Shaping a nanobody against a Variovorax polymerase domain

The target is a Variovorax sp. protein annotated as containing a virulence factor membrane-bound polymerase C-terminal domain, and the sequence used may cover just one domain. The binder is a 112-residue nanobody, numbered sequentially along its chain rather than by an antibody scheme.

Target sequence: MLLFQNTVRFAELTTTELTPQNAAYINALAKDMLHFSPEPRVVSQLLDSAVLLGRTDEVAFYSARYKAAFPQAYAQWLKSEKLPRQSLGPLQ

Starting nanobody: EVQLVESGGGLVQAGGSLRLSCVASGINVFENPMAWYRQPPGNERDWVATIIGRYTLYADSVKGRFTVSRDNAKNTLYLQMNSLEPEDTATYYCWDSNNKIWGQGTLVTVSS

Computed backbone of the complex, before any changes:
């Protein structure tokens, strides 16, 4: 049974700060995890990474499913002011 | 019933600007992913821009020249088009991806 492996992957997905450098990795991990844990935090990371990657087909496809499956979480996601910021402060 | 109505198209000289509007009814333009597409004469519809929540995305061909926005109080989506080029000539469509609804389109013609 792969429960431990999926727990570790879920923790990685939900605690990793999304950046332009890791967006493709996080997107792939989120899509993989939807298979095992289709919950709001997974879908949010999938959507945030898809936005960073400019993948408009994925944004349309997964936002419709997020809204249908978790309407309150989707409404909250729409209002979130947090984009994954680059962890850089102002550079001089 | 969901309806999308585009307006603001017309004839403009190259280098000019136009602002298109898409008035929506039956949906909330903030809640749904909304997009602009365009169909050049004799060609397929091409994606132009998408807006969802606070995020905007643009096709490479229009980045820096076009800006998508919306007015939630008027339930209206906008496309500001600057530095227009003859290849921007197309019928422009508003799209609601959740309900899979197109507007009727508004024609933009850019002359040289």
């Amino acid at each position: 049974m792969l429960l431990f492996q999926n727990t570790v992957r879920f923790a990685e997905l939900t605690t990793t700060e999304l950046t332009p450098q890791n967006a493709a990795y996080i997107n792939a991990l989120a899509k993989d995890m939807l298979h095992f844990s289709p919950e709001p935090r997974v879908v949010s990371q999938l959507l945030d990474s898809a936005v960073l990657l400019g993948r408009t087909d994925e944004v349309a496809f997964y936002s419709a499913r997020y809204k249908a499956a978790f309407p309150q979480a989707y409404a909250q996601w729409l209002k979130s002011e947090k984009l994954p910021r680059q962890s850089l402060g102002p550079l001089q | 019933e969901v309806q999308l109505v585009e307006s603001g198209g017309g004839l403009v000289q190259a280098g000019g600007s136009l602002r298109l509007s898409c008035v929506a009814s039956g949906i909330n333009v903030f809640e749904n992913p909304m997009a602009w597409y365009r169909q050049p004469p004799g060609n397929e519809r091409d994606w132009v821009a998408t807006i969802i929540g606070r995020y905007t995305l643009y096709a490479d061909s229009v980045k820096g020249r076009f800006t998508v926005s919306r007015d939630n109080a008027k339930n209206t989506l906008y496309l500001q088009m600057n530095s227009l080029e003859p290849e921007d000539t197309a019928t422009y469509y508003c799209w609601d991806s959740n309900n899979k609804i197109w507007g009727q389109g508004t024609l933009v013609t850019v002359s040289s």

The site is largely helical. It includes the target's hydrophobic Val51, Val59, Ala60, Ala64, Tyr74, Trp77 and Leu78, its polar Thr56, Ser63 and Lys67, and a loop carrying Ser80, Glu81 and Leu83. All structures and binding outcomes here are computed, and none has been measured. Each design makes replacements in the reference, meaning the best design so far, beginning with the starting nanobody.

Which is predicted to bind more strongly, Pro33Gln+Ile52Met or the reference? The reference. Its Pro33, in CDR1, only grazes the target's Ser63 and Tyr74, while its Ile52, in CDR2, nestles against the target's Val59, Trp77 and Leu78. The variant cannot be placed reliably on the target. A polar glutamine or a longer methionine might disturb this hydrophobic area, but their effects cannot be separated.

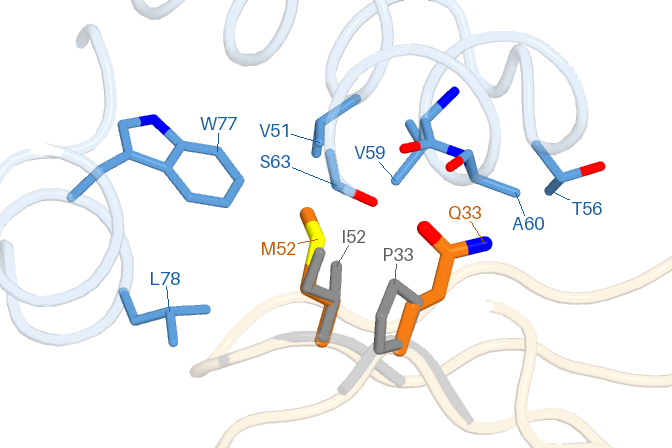
Pro33Gln+Ile52Met laid onto the earlier pose near the target's Val59, Ser63 and Trp77, with old side chains gray, new ones orange and target residues blue. In every panel, a dashed line is a polar contact in that particular model; only those that persist from model to model count as bonds in the text.

Does Tyr55Gln+Asn98Tyr make the nanobody a weaker binder? No, it is predicted to be stronger. In CDR2, Gln55 keeps the tyrosine's contact with the target's Val51 but gives up Leu83. In CDR3, Asn98 touches the target's Ala64, whereas Tyr98 also reaches Lys67. An aromatic ring suits the methyl of an alanine and the hydrocarbon stem of a lysine, although neither replacement can take sole credit. Both enter the reference.

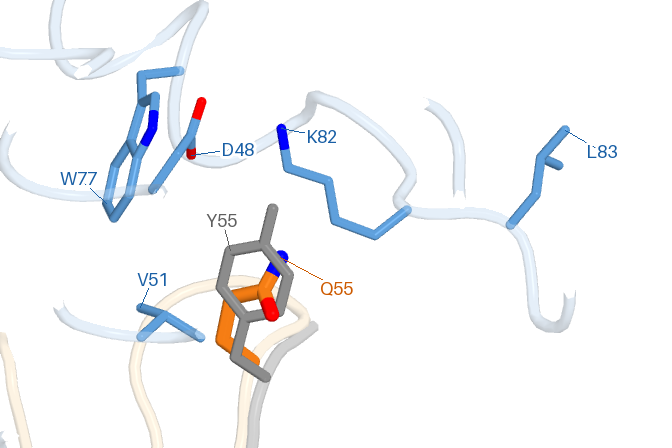
Tyr55Gln beside the target's Val51, Trp77 and Leu83.

How does binding shift, if at all, with Ser97Ile? It falls sharply in the prediction. The binder's Ser97, in CDR3, only brushes the target's Ala60, and isoleucine leaves no dependable binding pose. A bulky, branched side chain may lack room here or may distort the loop.

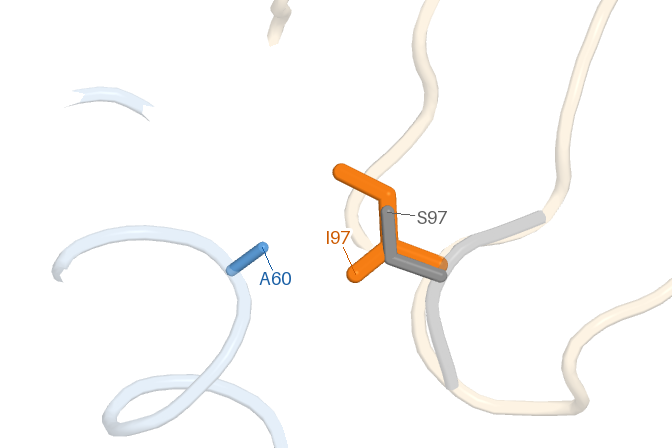
Ser97Ile laid onto the earlier pose, near the target's Ala60.

How does Tyr98Pro rank against the reference? The reference is predicted to bind more strongly. The binder's Tyr98 lies against the target's Ala64 and Lys67, while proline makes no lasting contact. Losing the broad ring probably uncovers this part of the helix, and proline's restricted backbone may also reshape CDR3.

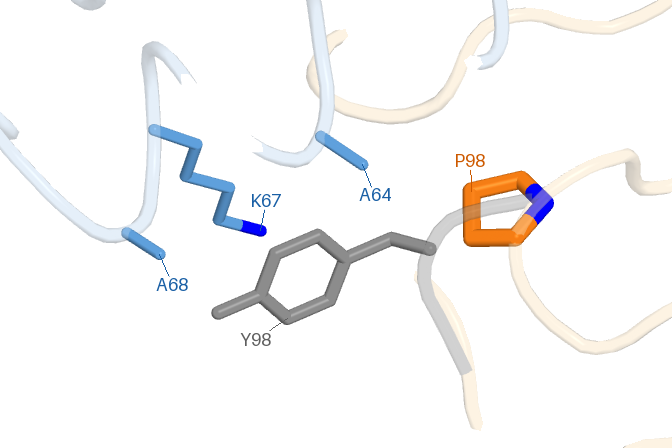
Tyr98Pro near the target's Ala64, Lys67 and Ala68.

Is Gly53Leu a weaker binder? Yes, far weaker by prediction. The binder's Gly53, in CDR2, makes only glancing contact with the target's Leu78, and with leucine the complex has no reliable arrangement. Hydrophobic neighbours might seem to invite a leucine, but glycine probably supplies close clearance or a backbone turn that larger residues find difficult.

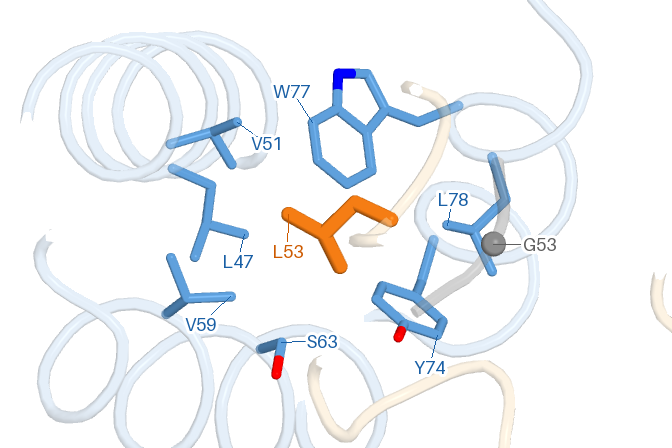
Gly53Leu among the target's Val51, Trp77 and Leu78.

What happens to binding with Leu57Met? It is predicted to rise. The binder's Leu57, in CDR2, rests against the target's Val51, Gly54 and Thr56. Methionine retains these and extends to Val59. Its longer, flexible, still nonpolar chain seems to follow this surface more fully. Met57 joins Gln55 and Tyr98 in the reference.

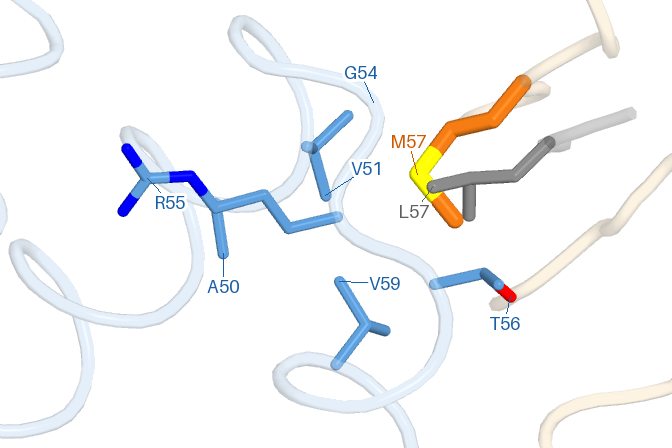
Leu57Met beside the target's Val51, Gly54, Thr56 and Val59.

Which binds more strongly, Glu31Leu or the reference? The prediction favors the reference. Either residue at this CDR1 position hydrogen-bonds through its backbone to the target's Tyr74, but leucine lacks the glutamate's contact with Leu78. The binder's Lys63 also parts from the target's Pro90. These small losses explain little, and removing a negative charge near the target's Lys67 may matter more.

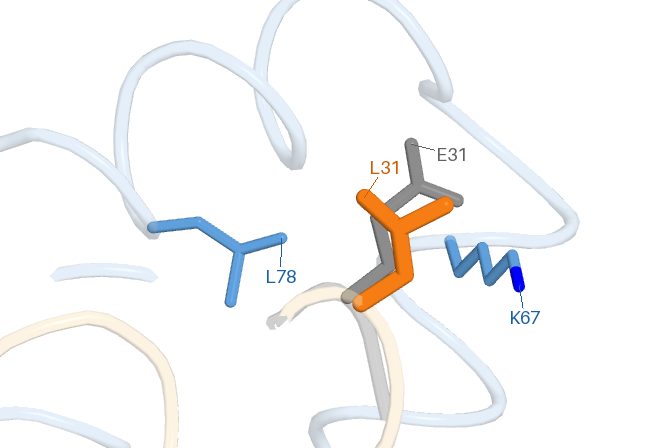
Glu31Leu near the target's Lys67 and Leu78.

Does Met57Asp weaken binding? Yes, the predicted drop is large. The binder's Met57 covers the target's Val51, Gly54, Thr56 and Val59, whereas the aspartate variant finds no convincing pose. A short, charged side chain is costly to withdraw from water, and this mostly nonpolar patch probably offers little in return.

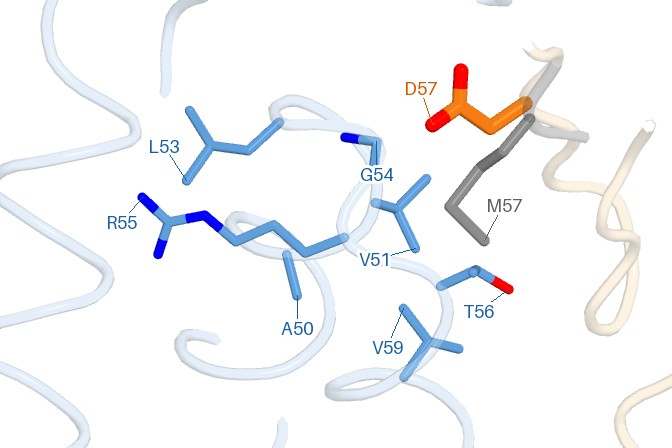
Met57Asp laid onto the earlier pose, near the target's Val51, Gly54, Thr56 and Val59.

Does binding move with Ile52Thr? The computed shift is steeply downward. The binder's Ile52 sits against the target's Val59, Trp77 and Leu78, and with threonine the placement becomes uncertain. Threonine keeps isoleucine's branching but is smaller and carries a hydroxyl, which suggests that this spot needs enough hydrophobic bulk in a suitable shape.

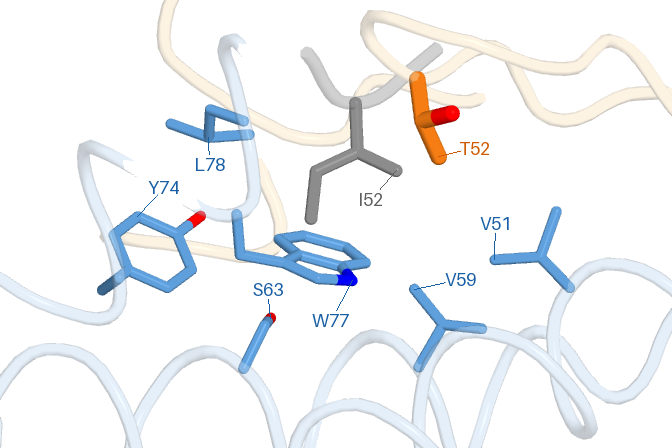
Ile52Thr near the target's Val59, Trp77 and Leu78.

Where does Ile52Val+Gly53Arg stand against the reference? The reference is predicted to bind far more strongly. Val52 still touches the target's Val59 and Trp77 but no longer Leu78. Arg53 does much more than glycine: it forms a salt bridge with the target's Asp48, hydrogen-bonds to the backbone of Trp77 and to Ser80, and leans on Trp77 and Leu78.

However, the pose shifts. The binder's Pro33 gains contact with the target's Ser63, while the binder's Arg54 loses its hold on the target's Leu78 and Lys79, including backbone hydrogen bonds. The new contacts apparently fail to repay the disruption, though neither replacement can be blamed alone.

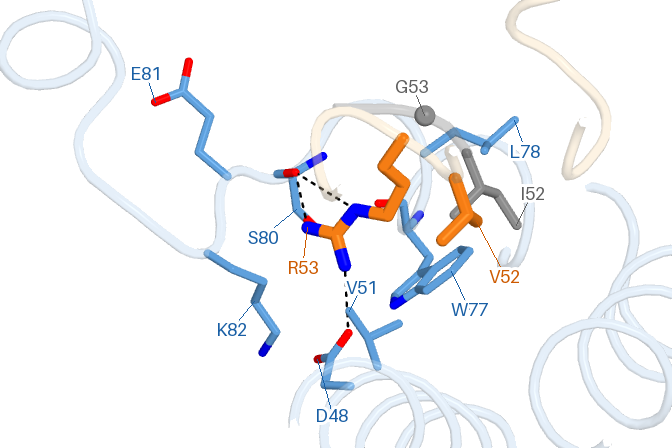
Ile52Val+Gly53Arg near the target's Asp48, Trp77, Leu78 and Ser80.

Is the nanobody weaker with Pro33Leu+Gln55Tyr? Yes, according to the prediction. Leu33 settles against the target's Val59 and Ala60, where proline only skims the helix. Tyr55 touches the target's Val51 and Leu83, as Gln55 does in the current reference. Elsewhere, the binder's Thr50 loses its hydrogen bond to the target's Thr56, and the binder's Arg54 loses a backbone hydrogen bond with the target's Leu78 and contact with Lys79. These losses may outweigh the added packing, but this pair alone cannot show which replacement causes them.

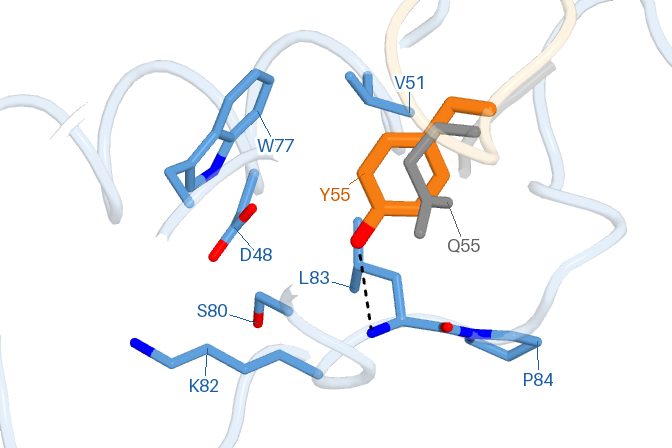
Gln55Tyr beside the target's Val51, Trp77 and Leu83.

Which way, if any, does Gln55Met move binding? Downward, in the prediction. Methionine keeps the glutamine's contacts with the target's Val51 and Leu83 and adds Trp77. Meanwhile, the binder's Arg54 loses its hydrogen bond to the backbone of the target's Lys79, and the binder's Lys63 leaves the target's Pro90. A more hydrophobic residue here may gain packing at the expense of its neighbour's grip.

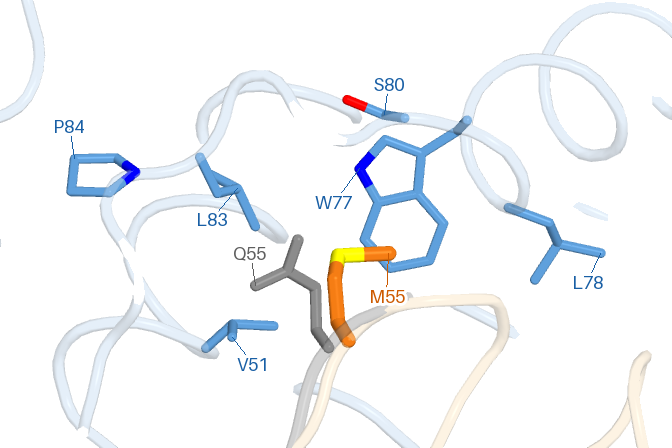
Gln55Met beside the target's Val51, Trp77 and Leu83.

Which ranks higher, Pro33Leu alone or the reference? The variant is predicted to bind more strongly. Proline lightly touches the target's Ala60, Ser63 and Tyr74, while leucine fits against Val59 and Ala60, a natural nonpolar match. The binder's Trp95 also comes to rest on the target's Ala60. Binder Glu31 loses contact with target Leu78, and binder Lys63 with target Pro90, apparently at a bearable cost.

Leu33 is carried forward. Since the earlier Pro33Leu+Gln55Tyr design differs from this one only at position 55, the comparison also favors glutamine over tyrosine there.

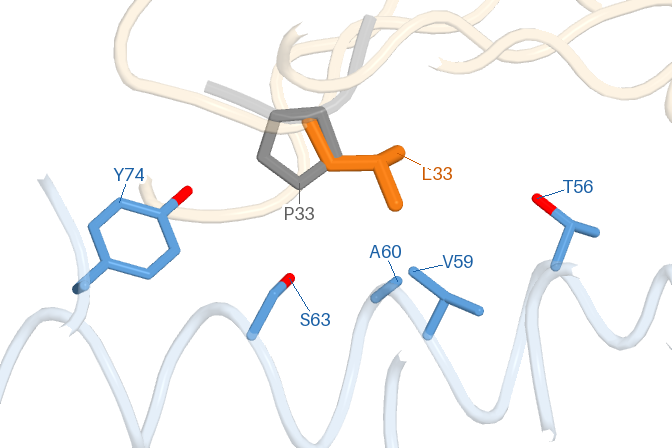
Pro33Leu beside the target's Val59, Ala60 and Ser63.

Does Arg54Lys+Lys100Asp weaken binding? No, the prediction is about equivalent, and the reference stays. In CDR2, Lys54 preserves the arginine's salt bridge with the target's Glu81 and both its backbone hydrogen bond and its packing with Lys79. It lies less closely against Glu81, and the binder's Gln55 loses the target's Leu83. Position 100, in CDR3, has no persistent target contact with either residue. Keeping a long, positive side chain at 54 probably preserves what matters.

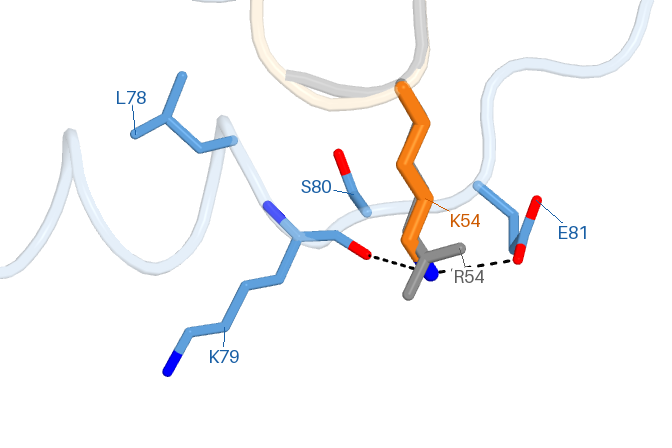
Arg54Lys beside the target's Lys79, Ser80 and Glu81.

How does binding respond to Tyr98Phe? It shows no clear predicted shift, so Tyr98 stays. Phenylalanine keeps the target's Ala64 and Lys67 and adds Ser63 and Tyr74. In exchange, the binder's Thr50 loses its hydrogen bond to the target's Thr56, and the binder's Ile52 slips from the target's Val59 and Leu78. The ring seems to matter more than the hydroxyl.

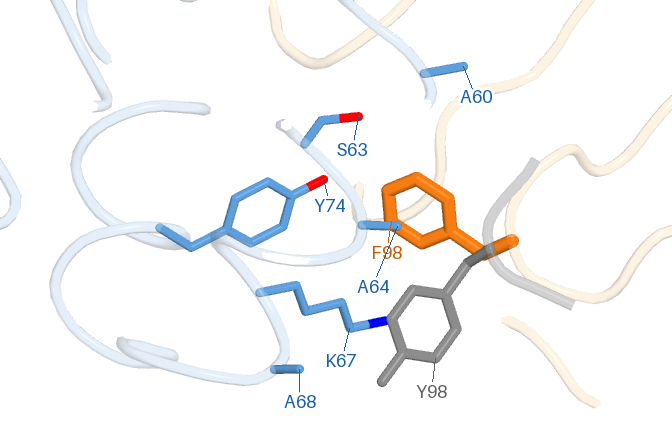
Tyr98Phe beside the target's Ser63, Ala64, Lys67 and Tyr74.

Between Lys100Asp alone and the reference, which binds more strongly? Neither, as they look equivalent in the prediction, and Lys100 is kept. Neither side chain engages the target steadily, which probably explains why reversing the charge does so little. The binder's Gln55 merely trades the target's Leu83 for Lys82.

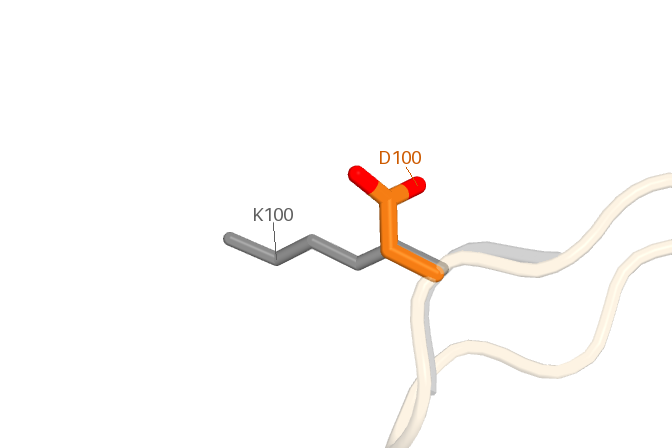
Lys100Asp, with no target residue close enough to be drawn.

Is Trp95Phe a weaker binder? No, it is predicted to be roughly equal, and the reference is unchanged. The smaller ring at this CDR3 position no longer reaches the target's Ala60. Binder Thr50 also loses its hydrogen bond to target Thr56, and binder Ile52 its contact with target Val59. Possibly in compensation, the binder's Glu31 regains the target's Leu78, and the binder's Tyr98 touches and hydrogen-bonds to the target's Ser63.

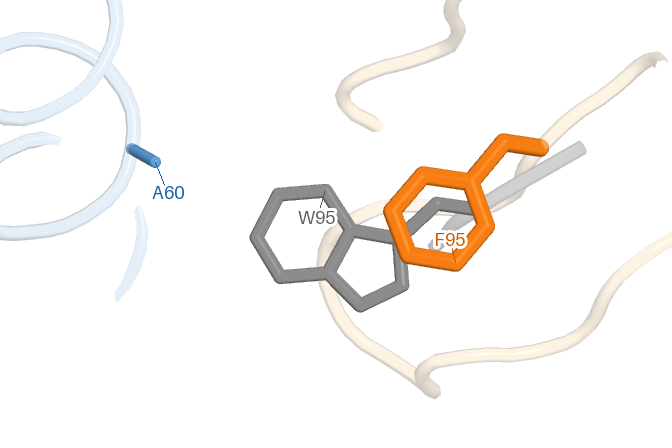
Trp95Phe near the target's Ala60.

What shift, if any, comes with Leu33Ile? A large predicted fall. Leucine rests on the target's Val59 and Ala60, but isoleucine meets Ser63 and Trp77 in an altered pose. The binder's Phe30 leaves the target's Leu78 and Lys79, and the binder's Thr50 loses its hydrogen bond to the target's Thr56. Binder Gln55 gains target Lys82 and binder Ser97 gains target Ala60, evidently too little to compensate. The two isomers are equally large, so branching next to the backbone is the likely difficulty.

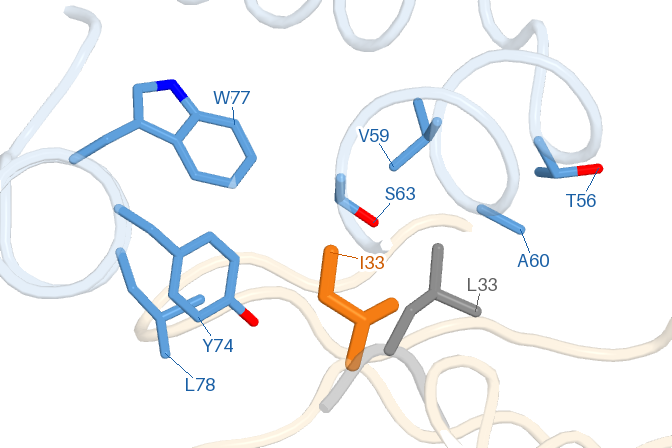
Leu33Ile near the target's Val59, Ala60, Ser63 and Trp77.

The best design overall carries Pro33Leu+Tyr55Gln+Leu57Met+Asn98Tyr. It is predicted to bind far better than the starting nanobody, with moderate confidence in the modelled interface.

Final nanobody: EVQLVESGGGLVQAGGSLRLSCVASGINVFENLMAWYRQPPGNERDWVATIIGRQTMYADSVKGRFTVSRDNAKNTLYLQMNSLEPEDTATYYCWDSYNKIWGQGTLVTVSS

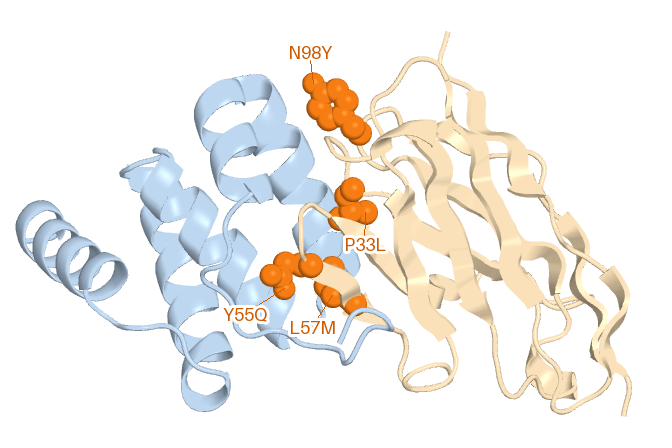
The whole final complex, with the target pale blue, the binder pale orange and side chains that differ from the start as orange spheres.

The predictions favor well-fitted nonpolar side chains around the target's Val59. On the binder, these are leucine at 33 against the target's Val59 and Ala60, isoleucine at 52 against Val59, Trp77 and Leu78, and methionine at 57 along Gly54, Thr56 and Val59. They also favor an aromatic ring at binder position 98 over the target's Ala64 and Lys67, with tyrosine and phenylalanine about equal.

Around this core, the predictions favor glutamine over tyrosine or methionine at binder position 55, and glutamate over leucine at 31, which forms a salt bridge with the target's Lys67 in the final model. Either arginine or lysine at binder position 54 can pair with the target's Glu81. The binder's Phe30 meets the target's Leu78 and Lys79, its Asn32 hydrogen-bonds to Lys67, and its Trp47 and Thr50 engage Thr56, though none of these is tested by replacement. Binder position 95 tolerates phenylalanine, and 100 tolerates a charge reversal.

The predictions argue against bulk at the binder's Gly53 and Ser97, threonine at 52, aspartate at 57, isoleucine at 33 and proline at 98. Above all, they favor added contact that preserves the existing pose, since a side chain can touch more of the target while the design as a whole fares worse.